# Substitutions in a minibinder against shikimate kinase

The target is shikimate kinase from Actinomycetota.

Target sequence: MSGHAAVLVTGMSGVGKSTTLCGLAKRGYVTVDTDDGDWIEVVDGEPLWREPLIDALLSQRRDAPLFVQGTVANQWRFYDRFDAVVLLTAPTDVVLDRLRLRTNNPFGKSADERARILADIAEVEPLLRQSATHEIDTTRPLPEVIDVLVGIAETAV

Starting binder sequence: MSEPVKRFHELFDESMKALVEFYKKIEELAKEYGMDKELEEVKKKFREARRALFNIGRAAYGKILKAE

Co-folded model of the target and the binder:
Amino acid sequence: MSGHAAVLVTGMSGVGKSTTLCGLAKRGYVTVDTDDGDWIEVVDGEPLWREPLIDALLSQRRDAPLFVQGTVANQWRFYDRFDAVVLLTAPTDVVLDRLRLRTNNPFGKSADERARILADIAEVEPLLRQSATHEIDTTRPLPEVIDVLVGIAETAV
Amino acid sequence: MSEPVKRFHELFDESMKALVEFYKKIEELAKEYGMDKELEEVKKKFREARRALFNIGRAAYGKILKAE
Repeated sequence: MSGHAAVLVTGMSGVGKSTTLCGLAKRGYVTVDTDDGDWIEVVDGEPLWREPLIDALLSQRRDAPLFVQGTVANQWRFYDRFDAVVLLTAPTDVVLDRLRLRTNNPFGKSADERARILADIAEVEPLLRQSATHEIDTTRPLPEVIDVLVGIAETAV
Repeated sequence: MSEPVKRFHELFDESMKALVEFYKKIEELAKEYGMDKELEEVKKKFREARRALFNIGRAAYGKILKAE
């Protein structure tokens, strides 16, 4: 019956997407983390949303705002289905530190992995920024980041 | 959907399909004649081209779809 906003929360790995989505869920908002479950199919090394599943999700009637988290190569095909596309960012040194703390491999691969992370950010983040409707720096306190996201959903109509 | 947006989706889909079909034919040729080593370089270039095409898609909303 009533229309409520669908908000895409996107950004490079390590910017805080999962932490932010978890915080939204703890406040009782409806969240979908597309990195969990069966939303993604890896095709020749490229993660892609399974488009029929995303279409079905966005076609459902909603009783409350929906926050969807994801960063995949075909997400642009759905941008007109979201009321807002919110890019989460953080300085690259912060991103690298956050990712280091998550890995269980503290040797050999760290330098190569850091180089790949930096290259991916340089390649993709400017394109995400160009298309985003909003940008939030996740070095801000988590409650403030969540408050901004909620405000975006409430005003997106 | 505006006509330029619809045209972009069509060309993107056609381009991706053509790229994949091209690679599949080369893979078939390599299997038929035992050219698996030669195929590896072609596979590398195919992945690079496919990634570049996805980046065109990533940029499209800001350059075409958003401008409307």

Every structure and every change in binding described here is predicted by a computer model, not measured.

## The binder's second helix

Binder Arg58 forms a salt bridge with the target's Glu46, rests against its Ala73, Val124 and Leu127, and makes a backbone hydrogen bond with its Ser131. Does R58W strengthen predicted binding?

No, predicted binding stays about the same, so the starting design remains the template, the best design so far. Trp58 contacts the target's Val72, Ala73, Gln75, Trp76, Tyr79, Val124, Leu127 and Leu128. Binder Phe54 gains target Asn74 and binder Tyr61 gains target Trp76, while binder Arg50 stops leaning on target Val43. Broader nonpolar contact may roughly offset the lost salt bridge.

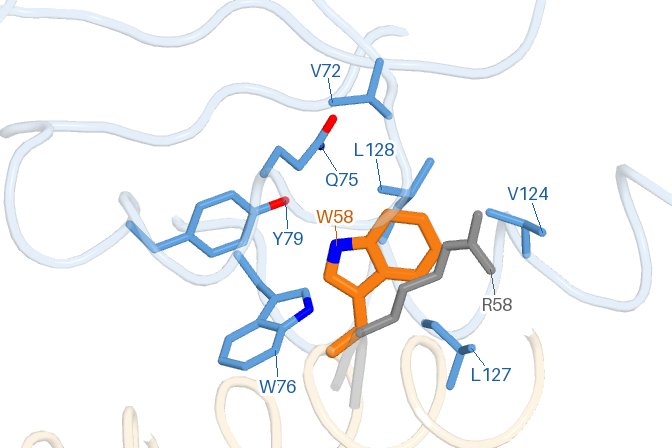
R58W, with the old side chain gray, the new one orange, and target residues including Trp76, Tyr79, Val124 and Leu127 blue. Only one of the repeated predictions is pictured each time, with dashes for its possible hydrogen bonds; some don't hold up in repeat predictions, and the text doesn't count them.

Binder Gly57 only grazes the target's Trp76. Is predicted binding diminished in the G57A candidate?

Yes, it is predicted to weaken, and the template keeps glycine. The model cannot place this candidate reliably, so there are no new contacts to inspect. Alanine usually suits a helix better than glycine, which suggests a problem of space: even a methyl group may crowd the target's ring.

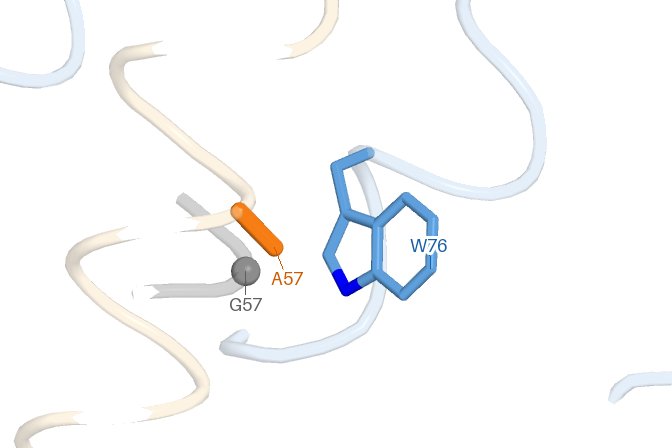
G57A beside the target's Trp76.

Binder Asn55 hydrogen-bonds to the target's Glu123 and lies against its Leu127. Weaker or stronger: the modelled binding with N55A?

Weaker in the model, so Asn55 stays. No dependable bound arrangement emerges. Alanine's side chain cannot donate a hydrogen bond and has less reach, so it probably gives up the link to the glutamate and some contact with the leucine.

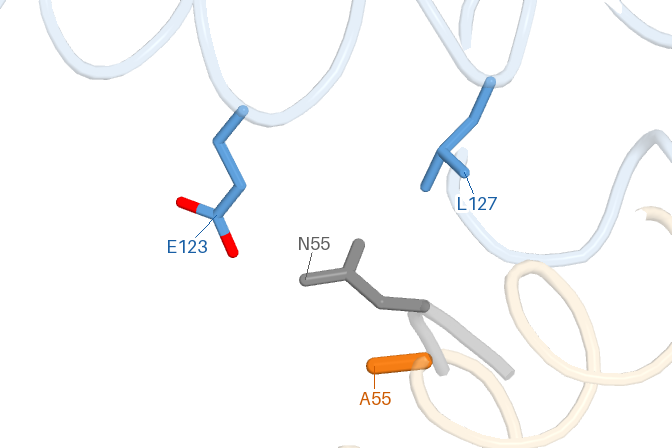
N55A with the target's Glu123 and Leu127.

Binder Leu65, near the end of the second helix, has no lasting contact with the target. Is L65K a gain, a loss or neutral for predicted binding?

A predicted gain, and L65K enters the template. Lys65 only brushes the target's Asp80, but binder Tyr61, one turn away, now hydrogen-bonds to that aspartate. A positive charge near an acidic residue plausibly helps this end of the helix settle against the target.

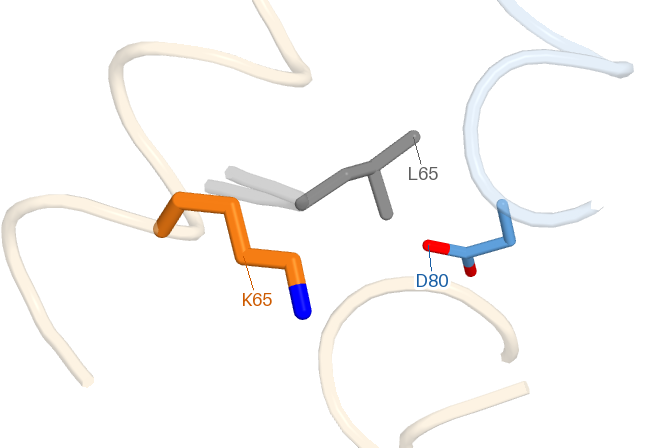
L65K near the target's Asp80, with the old binder laid onto the new pose.

Binder Gly57 lightly touches the target's Trp76, and binder Gly62 makes a backbone hydrogen bond with the target's Ser131. True or false: relative to the template, G57V+G62H would favor binding in the model.

False; it is predicted to disfavor binding heavily, and both glycines stay. The model finds no convincing complex. Larger side chains may keep the helix from approaching closely, in line with G57A, although this pair cannot show how much harm each substitution does.

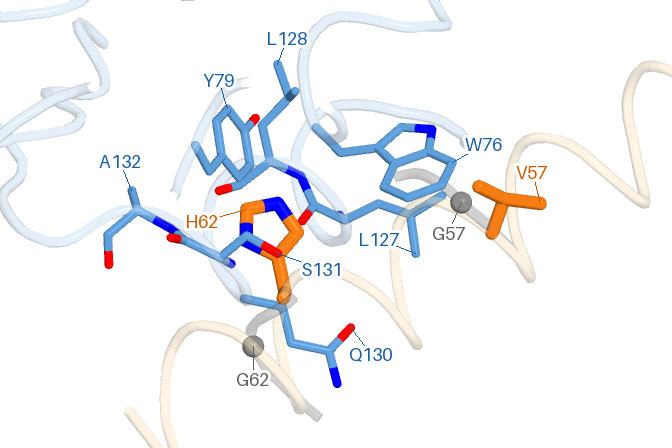
G57V+G62H laid onto the earlier design's pose, with target residues including Trp76, Tyr79, Gln130 and Ser131.

## The margins of the interface

Binder Arg47 makes glancing contact with the target's Asp44, while binder Ala60 has no regular partner on the target. Would you expect R47K+A60T to improve or spoil binding?

It is predicted to spoil binding badly, and the template is unchanged. The candidate has no trustworthy placement, and the sparse original contacts do not explain so large a loss. Threonine's branched side chain may strain the helix, or lysine may be a poor stand-in for arginine, but neither is tested alone.

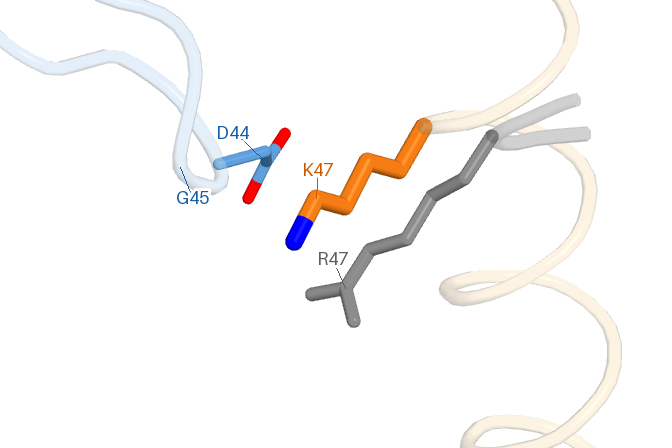
R47K with the target's Asp44 and Gly45.

Binder Val20 sits in the first helix and makes no consistent contact with the target. Does V20D strengthen predicted binding?

No, computed binding is about the same, and Val20 is retained. Asp20 finds no steady partner on the target either. Elsewhere, binder Arg50 trades its hydrogen bond to the backbone of target Val43 for a salt bridge with target Asp44. Position 20 probably lies too far from the interface to matter much.

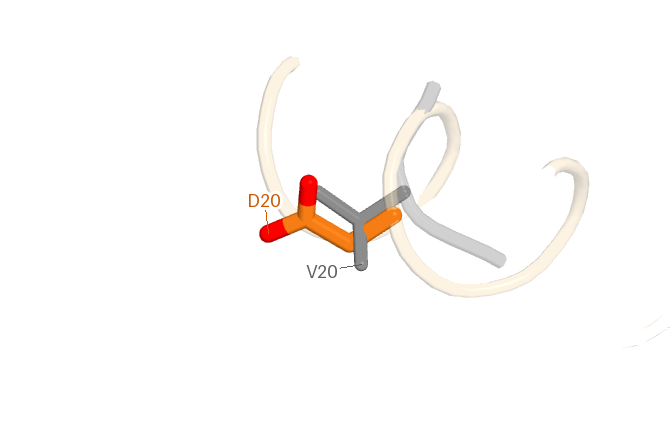
V20D, with no target residue close enough to be drawn.

## Facing the target from Trp76 to Asp80

Binder His9 lies against the target's Trp76 and Arg77. Binder Tyr61 contacts the target's Tyr79 and Asp80 and hydrogen-bonds to the latter. Is predicted binding diminished with H9D+Y61F?

Yes, greatly diminished in the prediction, so neither substitution is kept. The bound arrangement becomes uncertain. Phenylalanine lacks the hydroxyl that tyrosine offers to the aspartate, and Asp9 would put a charge beside the target's tryptophan. Either change, or both, could be responsible.

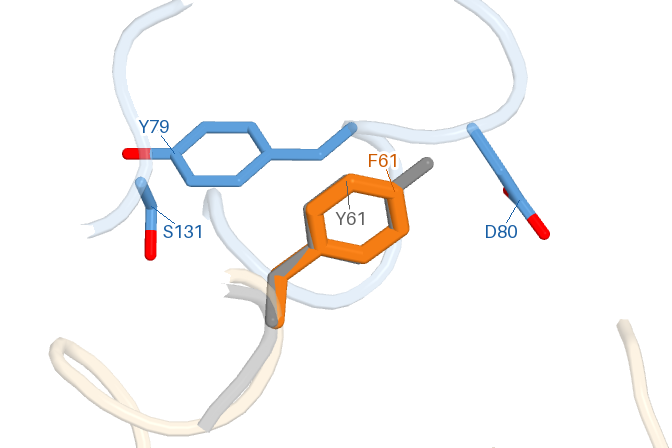
Y61F with the target's Tyr79, Asp80 and Ser131.

Binder Phe12 rests on the target's Trp76, while binder Tyr61 engages the target's Tyr79 and Asp80. Weaker or stronger: the modelled binding with F12W+Y61R?

Much weaker in the model, and the template stands. No reliable complex is predicted. Arginine might seem a natural partner for an aspartate, but it would give up tyrosine's aromatic ring, and tryptophan may be too bulky at position 12. The two effects cannot be separated here.

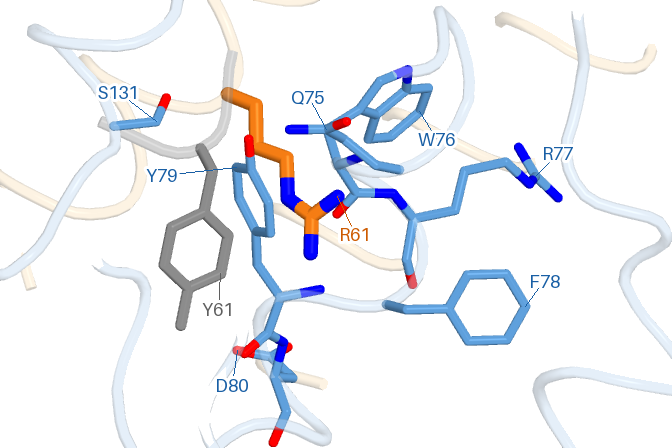
Y61R laid onto the earlier design's pose, with target residues including Trp76, Tyr79 and Asp80.

Binder His9 touches both Trp76 and Arg77 of the target. Is H9Y a gain, a loss or neutral for predicted binding?

A predicted loss, so histidine remains. Tyr9 keeps both contacts and adds hydrogen bonds to the backbones of the same two residues. Binder Arg50 gains a salt bridge with target Asp44, while binder Lys63 loses touch with target Gln130. These contacts do not readily explain the result, a reminder that extra hydrogen bonds need not improve a design.

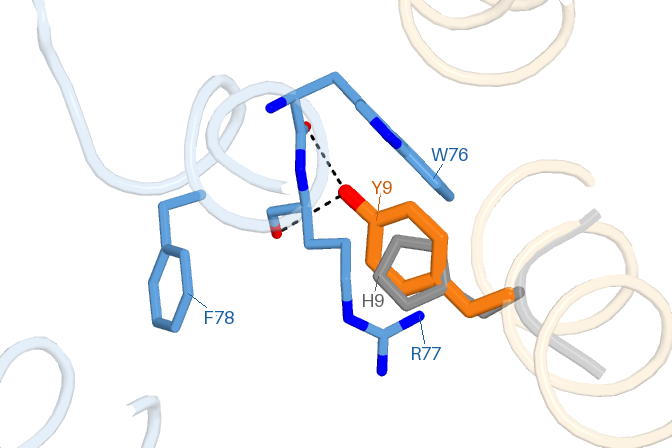
H9Y with the target's Trp76, Arg77 and Phe78.

## Around the target's Glu46 and Ala73

Binder Arg58 still pairs with the target's Glu46 and contacts its Ala73, Val124, Leu127 and Ser131. True or false: relative to the template, R58E would favor binding in the model.

False; predicted binding falls sharply, and the substitution is dropped. The model cannot settle on a placement. Losing the salt bridge is unlikely to be the whole reason, since R58W loses it at no net cost. Glutamate probably suffers from bringing a negative charge into a largely nonpolar patch near the target's own Glu46.

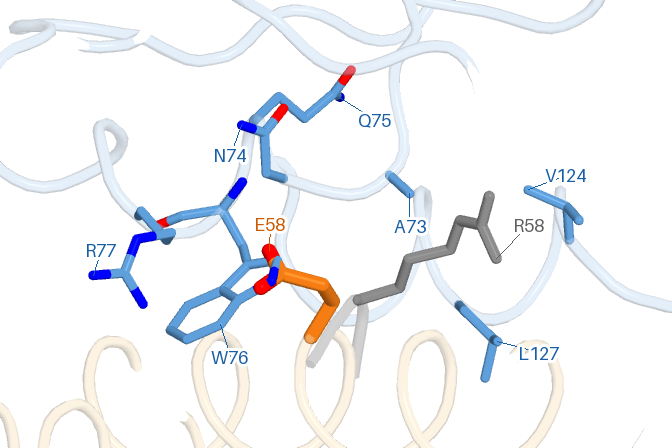
R58E laid onto the earlier design's pose, with target residues including Ala73, Trp76, Val124 and Leu127.

Binder Phe54 sits against the target's Glu46, Leu48 and Ala73. Would you expect F54Y to improve or spoil binding?

It seems to do neither in the prediction, and the template keeps phenylalanine. Tyr54 touches the same three residues. The shared aromatic ring probably does the work, while the added hydroxyl is tolerated without finding a hydrogen-bond partner on the target.

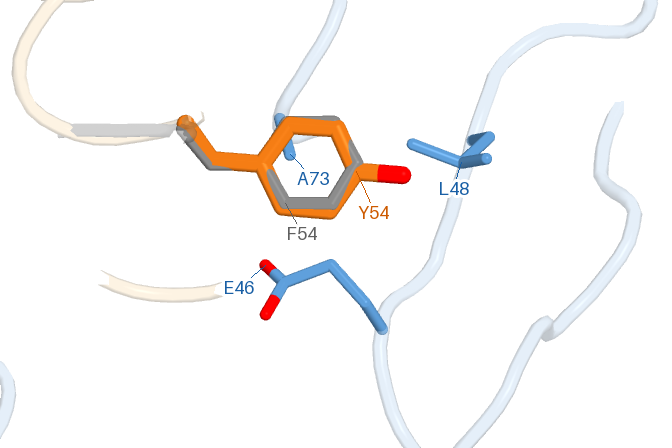
F54Y with the target's Glu46, Leu48 and Ala73.

Binder Arg58 holds its salt bridge with the target's Glu46 beside the nonpolar patch, and binder Lys63 leans on the target's Gln130. Does R58W+K63M strengthen predicted binding?

Yes, predicted binding strengthens, and both substitutions join L65K in the template. Trp58 nestles against the target's Gln75, Trp76, Val124, Leu127 and Leu128 and hydrogen-bonds to its Ser131, while Met63 has no persistent target contact. Binder Phe54 exchanges target Glu46 for Asn74, and binder Tyr61 reaches target Trp76. Binder Arg51 loses its salt bridge with target Asp120 and its packing against target Glu123.

The large indole ring plausibly suits this patch. However, R58W alone is neutral in the starting design, and K63M is never tested alone, so the gain cannot be assigned to either and may also depend on Lys65.

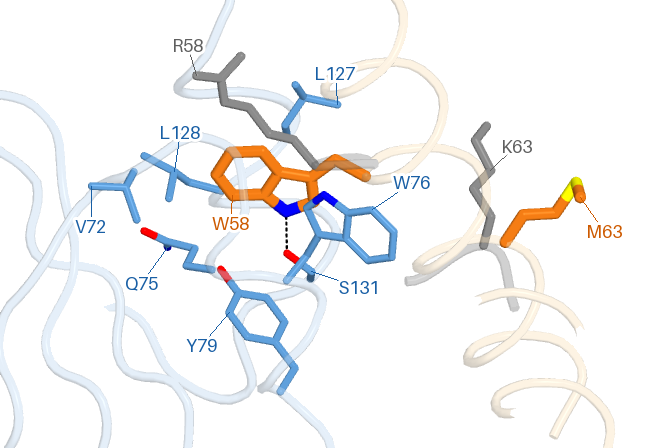
R58W+K63M with target residues including Trp76, Leu127, Leu128 and Ser131.

## Around the target's Trp76, Asp44 and Glu123

Binder Phe8, in the first helix, presses against the target's Trp76. Is predicted binding diminished in the F8L candidate?

No; it is predicted to be greatly enhanced, and F8L is carried forward. Leu8 still contacts the tryptophan. Binder Met1 and Tyr61 gain packing against target Asp80, and binder Trp58 against target Tyr79, while binder His9 loses target Trp76. A smaller, still nonpolar side chain may let both helices seat better around the target's ring.

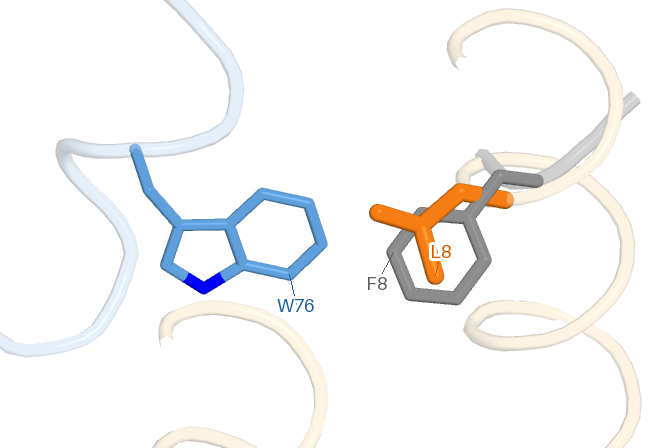
F8L beside the target's Trp76.

In this template, binder Phe46 in the second helix lies against the target's Asp44. Weaker or stronger: the modelled binding with F46V?

Neither; modelled binding is about level, and Phe46 stays. Val46 has no steady contact with the target, and binder Arg50 loses its salt bridge with target Asp44. Since both contacts disappear with little effect, they probably contribute little.

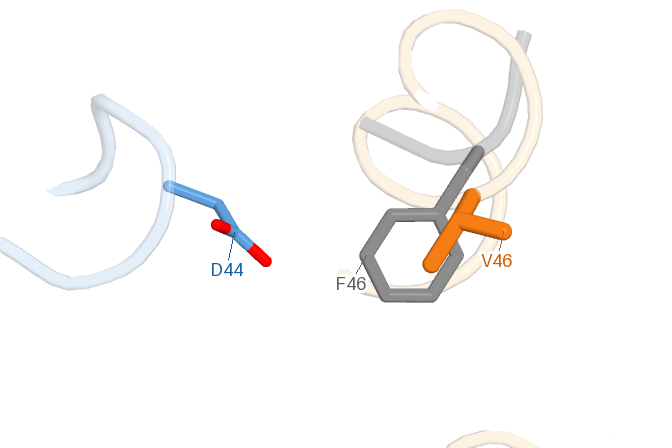
F46V near the target's Asp44.

Binder Asn55 hydrogen-bonds to the target's Glu123 and touches its Leu127, while binder Gly57 skims the target's Trp76. Is N55R+G57F a gain, a loss or neutral for predicted binding?

A large predicted loss, and the template is kept. No credible bound structure emerges. Arginine could in principle pair with the glutamate but may be too long for the space, and phenylalanine would likely crowd the tryptophan. Alanine is unfavorable at each position alone, so both substitutions may contribute.

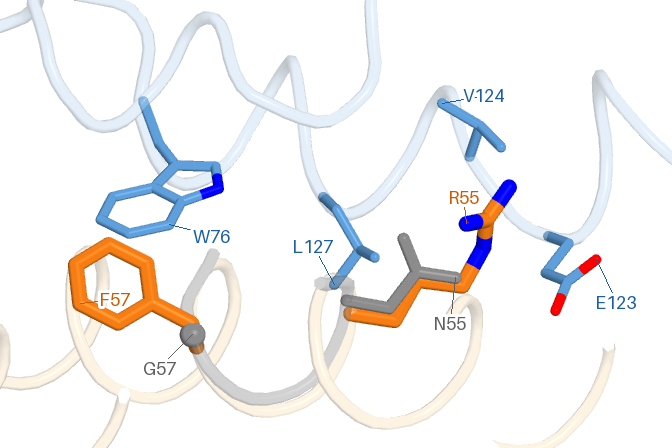
N55R+G57F with the target's Trp76, Glu123, Val124 and Leu127.

## The whole interface

The best design in the series carries F8L+R58W+K63M+L65K. It is predicted to bind far better than the starting design, and its interface is modelled with confidence.

Final binder sequence: MSEPVKRLHELFDESMKALVEFYKKIEELAKEYGMDKELEEVKKKFREARRALFNIGWAAYGMIKKAE

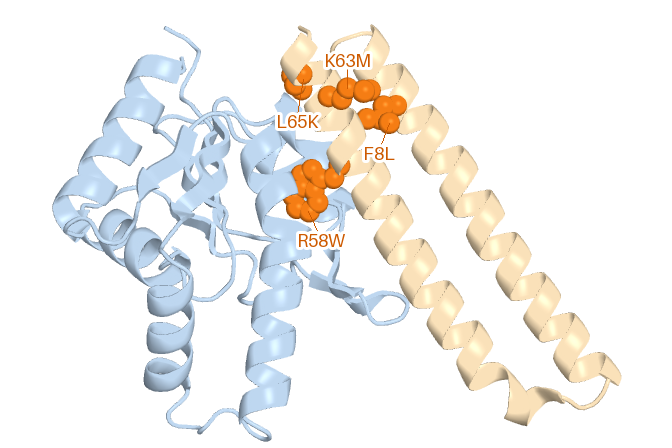
The whole final complex, with the target pale blue, the binder pale orange, and the side chains that differ from the start as orange spheres.

The predictions favor a close-fitting, largely nonpolar core around the target's Trp76, built from binder Leu8, Phe12, Trp58 and Tyr61. Leucine is much preferred to phenylalanine at position 8. Tryptophan at 58, favored in company with Met63 and Lys65, extends the core to the target's Val124, Leu127 and Leu128. At binder position 54, either phenylalanine or tyrosine covers the target's Leu48 and Ala73.

Around that core, the predictions favor polar side chains matched to the target's charges. Binder Asn55 hydrogen-bonds to target Glu123, while binder Tyr61 and Lys65 meet target Asp80 with a hydrogen bond and, in the final model, a salt bridge. Binder Asp13 pairs with target Arg77, binder Arg50 with target Asp44, and binder Arg51 with target Glu46 and Glu123, although no candidate substitutes those three positions. Binder positions 20 and 46 tolerate the one change tried at each.

In the binder, the predictions disfavor enlarging Gly57 and placing alanine at 55, glutamate at 58 or tyrosine at 9. Replacements of Phe12, Arg47, Ala60, Tyr61 and Gly62 fare poorly too, but are tested only in pairs, so the case for keeping each is less certain.